Designing an antibody against a scorpion venom protein

An asparagine sits in a short loop between two helices of our target, venom protein 29-like from Centruroides vittatus. Isoleucine and tyrosine flank it, and both chains of our antibody Fv reach toward it. Nothing here is measured: every structure and binding effect is a computational prediction.

The target: MNTIFALTSILCMCCYTRAFSHSEKVEIFCAINYTYLLRFMNCTIARSSEFYQKASDVLYECFNQYYENRGKLDSIFQFMCYESGKDVRVHRCFIDRTVEHLGTPKRRDRRKFHRAIKHCIIYG

The starting antibody: VH: QVQLQQSDAELVKPGASVKISCKASGYTFFFLHIHWVKQKPEQGLEWIGYILLEFGYIKYNEKFKGKATLTADKSSSTAYMQLNSLTSEDSAVYFCKMETGDYWGQGTTLTVSS VL: DIVMTQSQKFMSTSLGNRVSVTCKASQNIRKFLAWFQQKPGQSPKTLIYSATKRHSGVPDRFTGSGSGTDFTLTINNVQSEDLAEYFCQQNFEESLTFGGGTKLEIK

This is the structural model for those sequences.
Amino acid sequence: MNTIFALTSILCMCCYTRAFSHSEKVEIFCAINYTYLLRFMNCTIARSSEFYQKASDVLYECFNQYYENRGKLDSIFQFMCYESGKDVRVHRCFIDRTVEHLGTPKRRDRRKFHRAIKHCIIYG
Amino acid sequence: QVQLQQSDAELVKPGASVKISCKASGYTFFFLHIHWVKQKPEQGLEWIGYILLEFGYIKYNEKFKGKATLTADKSSSTAYMQLNSLTSEDSAVYFCKMETGDYWGQGTTLTVSS
Amino acid sequence: DIVMTQSQKFMSTSLGNRVSVTCKASQNIRKFLAWFQQKPGQSPKTLIYSATKRHSGVPDRFTGSGSGTDFTLTINNVQSEDLAEYFCQQNFEESLTFGGGTKLEIK
Repeated sequence: MNTIFALTSILCMCCYTRAFSHSEKVEIFCAINYTYLLRFMNCTIARSSEFYQKASDVLYECFNQYYENRGKLDSIFQFMCYESGKDVRVHRCFIDRTVEHLGTPKRRDRRKFHRAIKHCIIYG
Repeated sequence: QVQLQQSDAELVKPGASVKISCKASGYTFFFLHIHWVKQKPEQGLEWIGYILLEFGYIKYNEKFKGKATLTADKSSSTAYMQLNSLTSEDSAVYFCKMETGDYWGQGTTLTVSS
Repeated sequence: DIVMTQSQKFMSTSLGNRVSVTCKASQNIRKFLAWFQQKPGQSPKTLIYSATKRHSGVPDRFTGSGSGTDFTLTINNVQSEDLAEYFCQQNFEESLTFGGGTKLEIK
């Protein structure tokens, strides 16, 4: 649960604000234009800790087994925003590989991720 | 309630400049892409560019570089578009539009007449 | 630039009928498509965003469908207040582009 939530937090531009529920934040994120979203996600992942960079690679590997995509960032977008993101096979693959190989994010990882988000809103 | 309130209609002479405002209110999020759109009856809708209201990042349609200058005042939640070296081809209705939540301003009619 | 094409400029219908307004994108834009209603002398009002999701306060007789390149706005049980022009718009790229519009007339 915490690992899924933490990765969802990486992908959600709205986790910085407390004004909206989780589903509302996802809906806002998914409606912003695609090119900006990909640029923002690229910036955020690149400036995040090794844990989140590796977790994003695991998500890509898992998603790519089942769905057509245009690379890692597109796969993360589809996982967040499309019906393919509800596929239990992708979730199970991601959880199993993350638990087995990465563990859970530490407080330092989460702090670095939040700083990356703040930076990449402006400079992404 | 999210609202985008634009400044009043303008009647100006060729060669002048005009500055149109768009004040945003009722929002609670940081991603405030304010787009500017030109509407002429026979040419449809044209995208001019956007500004991130809270952060000042700007992207222009290449066609409008030099014609339009986008700015924002974060403290008043107001975006501005200045149009330079006006000609009759600039006569149109100009809208601001919020990307998040898809809200439109009421429009500002610009008439460039000698 | 992504070209948005609305092949019908005008459509005529009667009260209570179903009409479908179509929009075609020049490339795959996934679901990054919005529909706007513009009544004479007024600003656009968003009806549908993300191809299929109704904007706040929009009656459920308005539905959006499609993904990729082919999109449809369906208006069920057409009402007199639906006399307007309907536009599609893509936000797949940061540079927005719009369809040419479809004017709905009511006989």

HC and LC mark the antibody's heavy- and light-chain residues, and unmarked residues belong to the target. Numbering runs sequentially along each chain. Each trial starts from the best design so far, the working design.

Trial 1. With mutant HC F30L, predicted binding is preserved. The phenylalanine has no steady contact, whereas leucine rests against Tyr16 and Ile121. Meanwhile, LC Phe32 loses Asn33 and LC Phe92 loses a hydrogen bond to Thr35, perhaps cancelling the benefit. We keep phenylalanine.

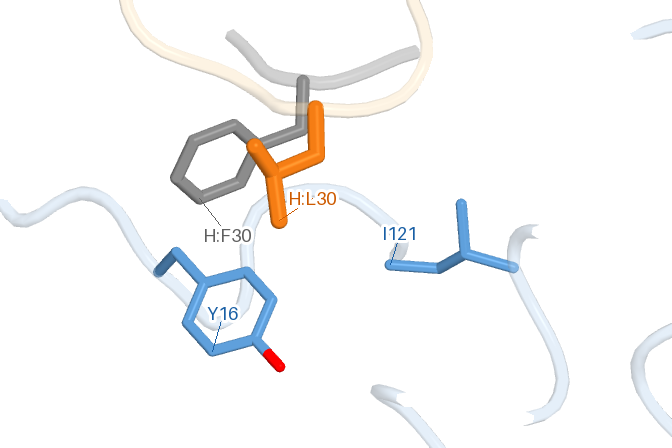
HC F30L, with the old side chain gray, the new one orange, and target Tyr16 and Ile121 blue. Dashes in these pictures mark polar contacts in a single prediction; the text counts only contacts that most of the models share.

Trial 2. Introducing HC F29R and LC R30W sharply decreases predicted affinity. HC Phe29 lies against Phe20, while LC Arg30 forms a salt bridge with Asp74 and touches Tyr82. The mutant cannot be placed reliably, so losing either the packing or the charge pair could be responsible. Neither substitution stays.

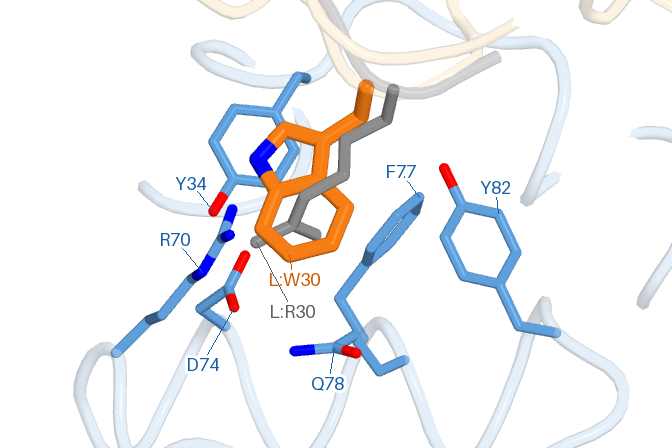
LC R30W, with target Arg70, Asp74 and Tyr82.

Trial 3. If LC R30P and LC N91L were made, binding would probably be compromised. Proline cannot pair with Asp74, and leucine's side chain cannot replace the hydrogen bond from LC Asn91 to the Ala31 backbone. Without a dependable mutant structure, these explanations remain inferences. We leave both behind.

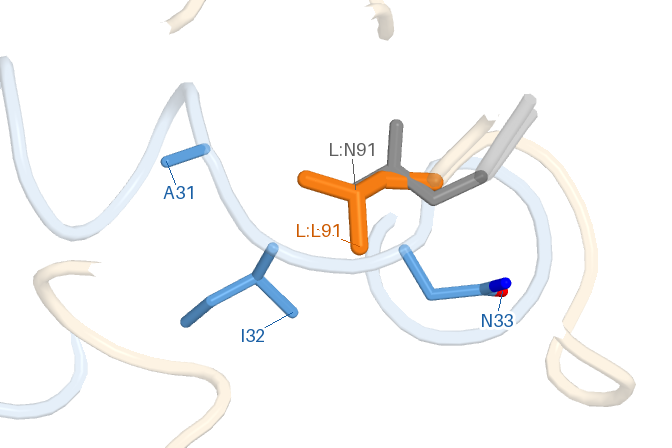
LC N91L, with target Ala31, Ile32 and Asn33.

Trial 4. If HC E99L and LC Y49M go ahead, we expect the working design to be matched. Leucine exchanges glutamate's hydrogen bond to the Asn33 backbone for packing against Ile32. Methionine gives up tyrosine's Ala31 contact and hydrogen bond to Glu27, which it only grazes. The new packing may compensate, but we adopt neither.

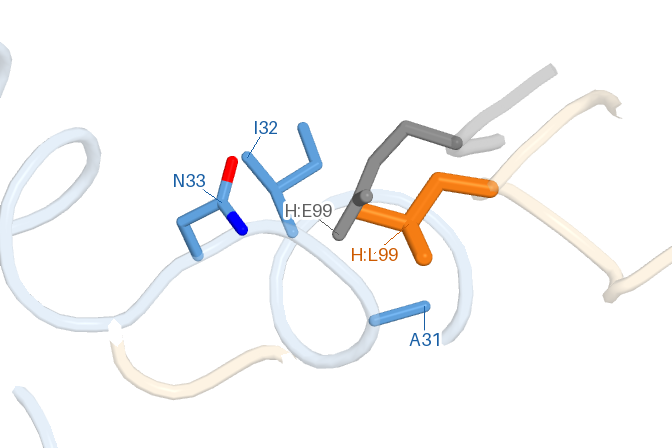
HC E99L, with target Ala31, Ile32 and Asn33.

Trial 5. We assess HC T100P, and the binder is predicted to outperform the working design. In CDR-H3, threonine only brushes Ile28 and Ile32, while proline settles against both. Its nonpolar ring plausibly suits them and may stiffen the loop. Although HC Phe31 loses Ile121, proline carries forward.

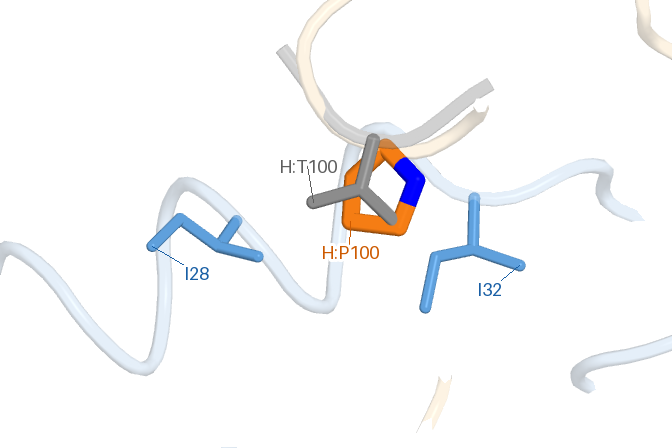
HC T100P, with target Ile28 and Ile32.

Trial 6. In the mutant with HC F55W and LC N91W, predicted binding is diminished. The HC tryptophan meets Ile121 and Ile122, just as phenylalanine does. The LC tryptophan trades hydrogen bonds to the Ala31 and Tyr34 backbones for packing against Ala31 and Ile32, and HC Pro100 loses Ile32. Crowding is possible, and we drop both.

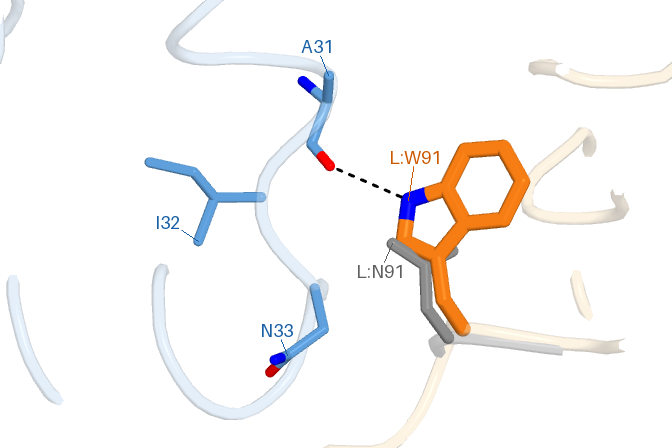
LC N91W, with target Ala31, Ile32 and Asn33.

Trial 7. Introducing HC F31S and LC R30F greatly decreases computed affinity. Serine removes a ring lying against Cys14 and Ile32, and phenylalanine removes the charge facing Asp74. Either could matter, but no trustworthy arrangement emerges to inspect. The working design stands.

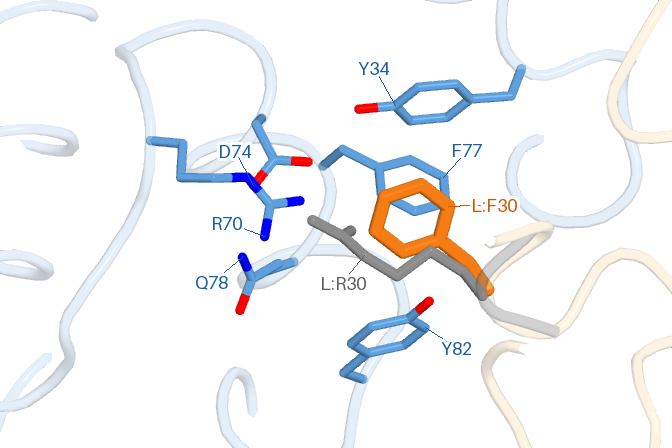
LC R30F, with target Arg70, Asp74 and Tyr82.

Trial 8. If HC G101R were made, binding would probably be improved. Glycine has no lasting contact, and arginine only skims Phe20 and Ile28. Elsewhere, HC Thr28 gains a backbone hydrogen bond with Tyr16, while LC Lys53 loses its salt bridge to Glu27. These contacts don't clearly explain the gain, but arginine stays.

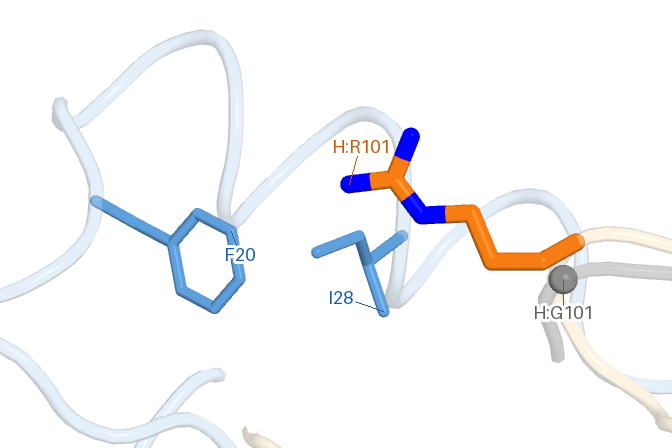
HC G101R, with target Phe20 and Ile28.

Trial 9. If LC E94F goes ahead, the working design is expected to be by far the better binder. This CDR-L3 glutamate lies against Asn33 and Tyr36 and forms a salt bridge with Arg39. Phenylalanine yields no reliable pose. As a lone substitution, it suggests that the negative charge matters, though bulk could also interfere. Glutamate remains.

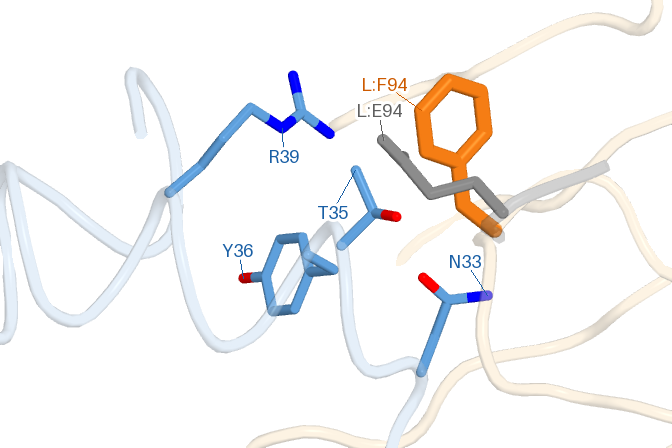
LC E94F, with target Asn33, Tyr36 and Arg39.

Trial 10. We assess HC L52F, and the modelled binder performs like the working design. In CDR-H2, leucine grazes Tyr36 and Ile121, and the larger ring meets Ile121 more fully. LC Glu94 gains a hydrogen bond while HC Thr28 loses one, possibly an even trade. We retain leucine.

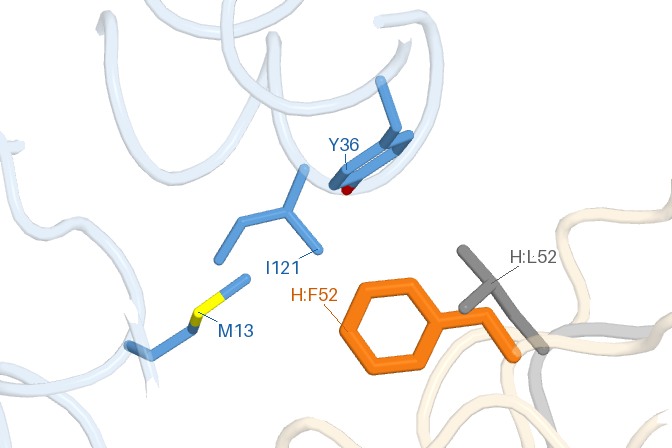
HC L52F, with target Met13, Tyr36 and Ile121.

Trial 11. In the mutant with HC H33F and LC R30K, predicted binding is enhanced. Phenylalanine keeps histidine's Tyr36 contact and adds Ile32. Lysine preserves the Asp74 salt bridge, shifts its packing from Gln78 and Tyr82 to Tyr34 and Phe77, and avoids arginine's close approach to positive Arg70. Fuller packing or less repulsion could explain the gain, and both substitutions carry forward.

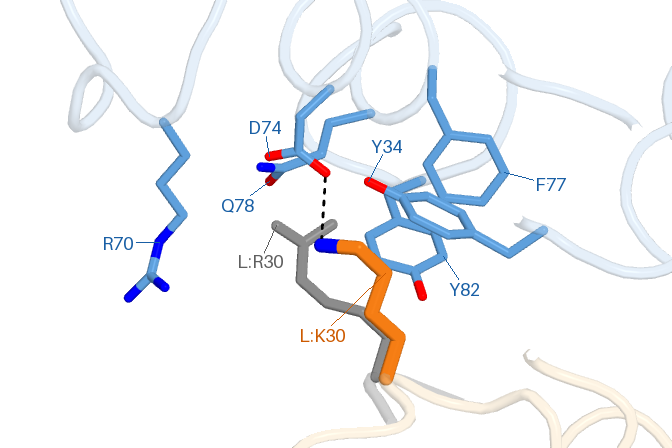
LC R30K, with target Tyr34, Arg70, Asp74 and Phe77.

Trial 12. Introducing HC F31L and HC Y57L increases predicted affinity. HC Leu31 keeps Ile32 and Tyr36 but lets go of Ile121. HC Leu57 replaces tyrosine's packing against Ile122 with glancing contacts to Tyr36, Ile121 and Ile122. Reduced contact offers no obvious explanation, and we cannot credit either alone. We keep both.

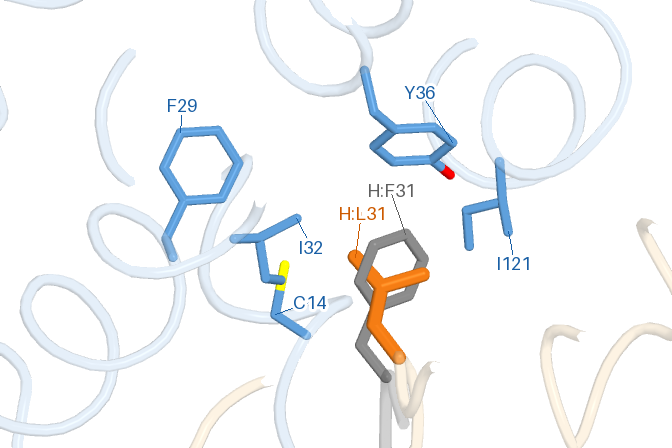
HC F31L, with target Ile32, Tyr36 and Ile121.

Trial 13. If HC L52F were made now, binding would probably be compromised. Phenylalanine again firms up leucine's faint Ile121 contact, but this time HC Leu31 loses Tyr36. The same substitution is neutral in trial 10, so its effect seems to depend on the surrounding residues. Leucine stays.

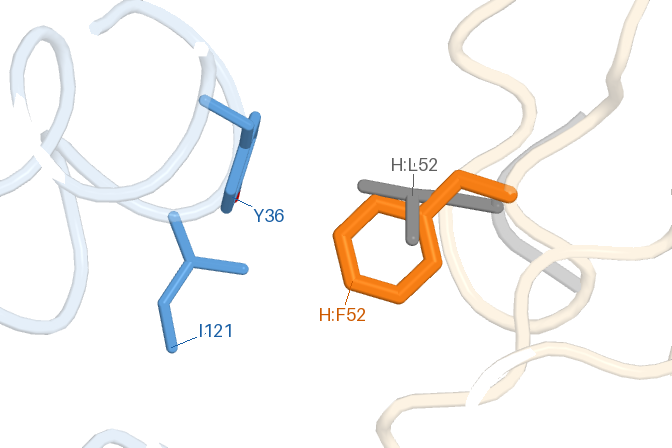
HC L52F, with target Tyr36 and Ile121.

Trial 14. If HC F33Q and LC K30R go ahead, we expect them to match the working design. Glutamine keeps Ile32, loses Tyr36 and hydrogen-bonds to Asn33, while HC Glu99 loses its own bond there. Arginine retains the Asp74 bridge and adds Gln78, but again approaches Arg70. Gains and losses apparently balance, and we take neither.

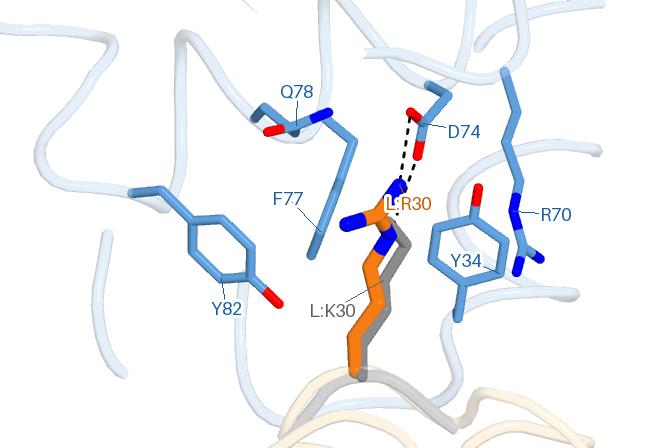
LC K30R, with target Arg70, Asp74 and Gln78.

Trial 15. We assess HC F33H with LC E94I, and the binder is predicted to underperform the working design. Histidine holds Tyr36 but surrenders Ile32. Isoleucine lies against Thr35 and Tyr36, without glutamate's bridge to Arg39. That echoes trial 9, although either substitution may contribute. We discard both.

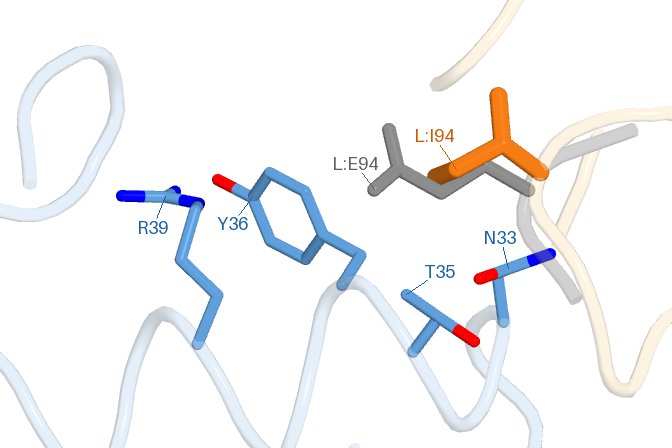
LC E94I, with target Thr35, Tyr36 and Arg39.

Trial 16. In the mutant with HC E54Y and LC K30W, computed binding is diminished. HC position 54 makes no steady contact either way. Tryptophan touches Tyr34, Arg70 and Tyr82 but forfeits lysine's Phe77 contact and Asp74 bridge, making it the likelier cause. Neither is kept.

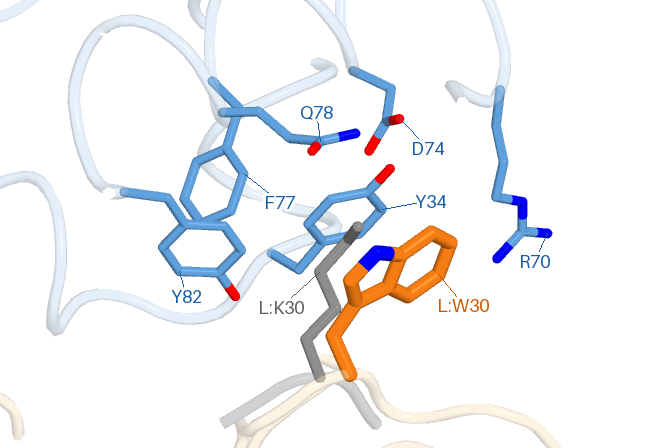
LC K30W, with target Tyr34, Arg70, Asp74 and Tyr82.

The best design is therefore the one from trial 12, carrying HC F31L, H33F, Y57L, T100P and G101R, plus LC R30K. It is predicted to bind far better than the start, with a confidently modelled interface.

Its sequence: VH: QVQLQQSDAELVKPGASVKISCKASGYTFFLLFIHWVKQKPEQGLEWIGYILLEFGLIKYNEKFKGKATLTADKSSSTAYMQLNSLTSEDSAVYFCKMEPRDYWGQGTTLTVSS VL: DIVMTQSQKFMSTSLGNRVSVTCKASQNIKKFLAWFQQKPGQSPKTLIYSATKRHSGVPDRFTGSGSGTDFTLTINNVQSEDLAEYFCQQNFEESLTFGGGTKLEIK

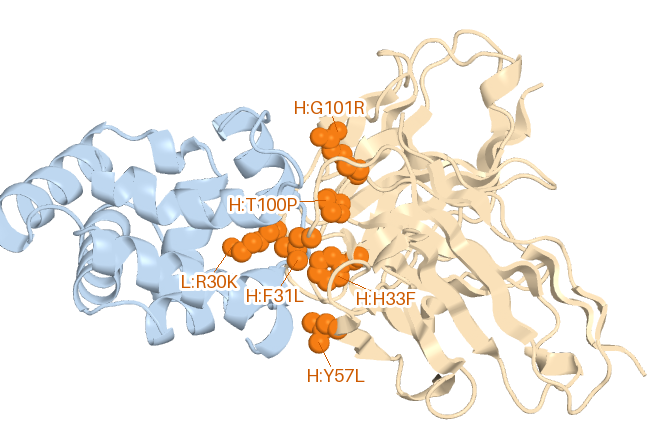
The final complex, with the target pale blue, the binder pale orange, and side chains that differ from the start as orange spheres.

So what does this target want? The predictions favor two charge pairs: glutamate at LC 94 facing Arg39, and a positive residue at LC 30 facing Asp74. Every design lacking either fares worse, although LC 30 is never changed alone.

They also favor nonpolar side chains over Ile28, Ile32 and Tyr36, here proline at HC 100, leucine at HC 31 and phenylalanine at HC 33, where glutamine may also serve. HC Phe55 covers Ile121 and Ile122, and LC Phe32 meets Asn33, Tyr34 and Phe77. Around our opening asparagine, Asn33, the target's backbone makes hydrogen bonds with HC Glu99, LC Asn91 and LC Phe92, though that glutamate appears replaceable. Arginine is favored at HC 101, for unclear reasons.

Finally, the predictions argue against trading either charge pair for hydrophobic bulk, and they show no benefit from larger rings at HC 52, or at HC 55 and LC 91 together.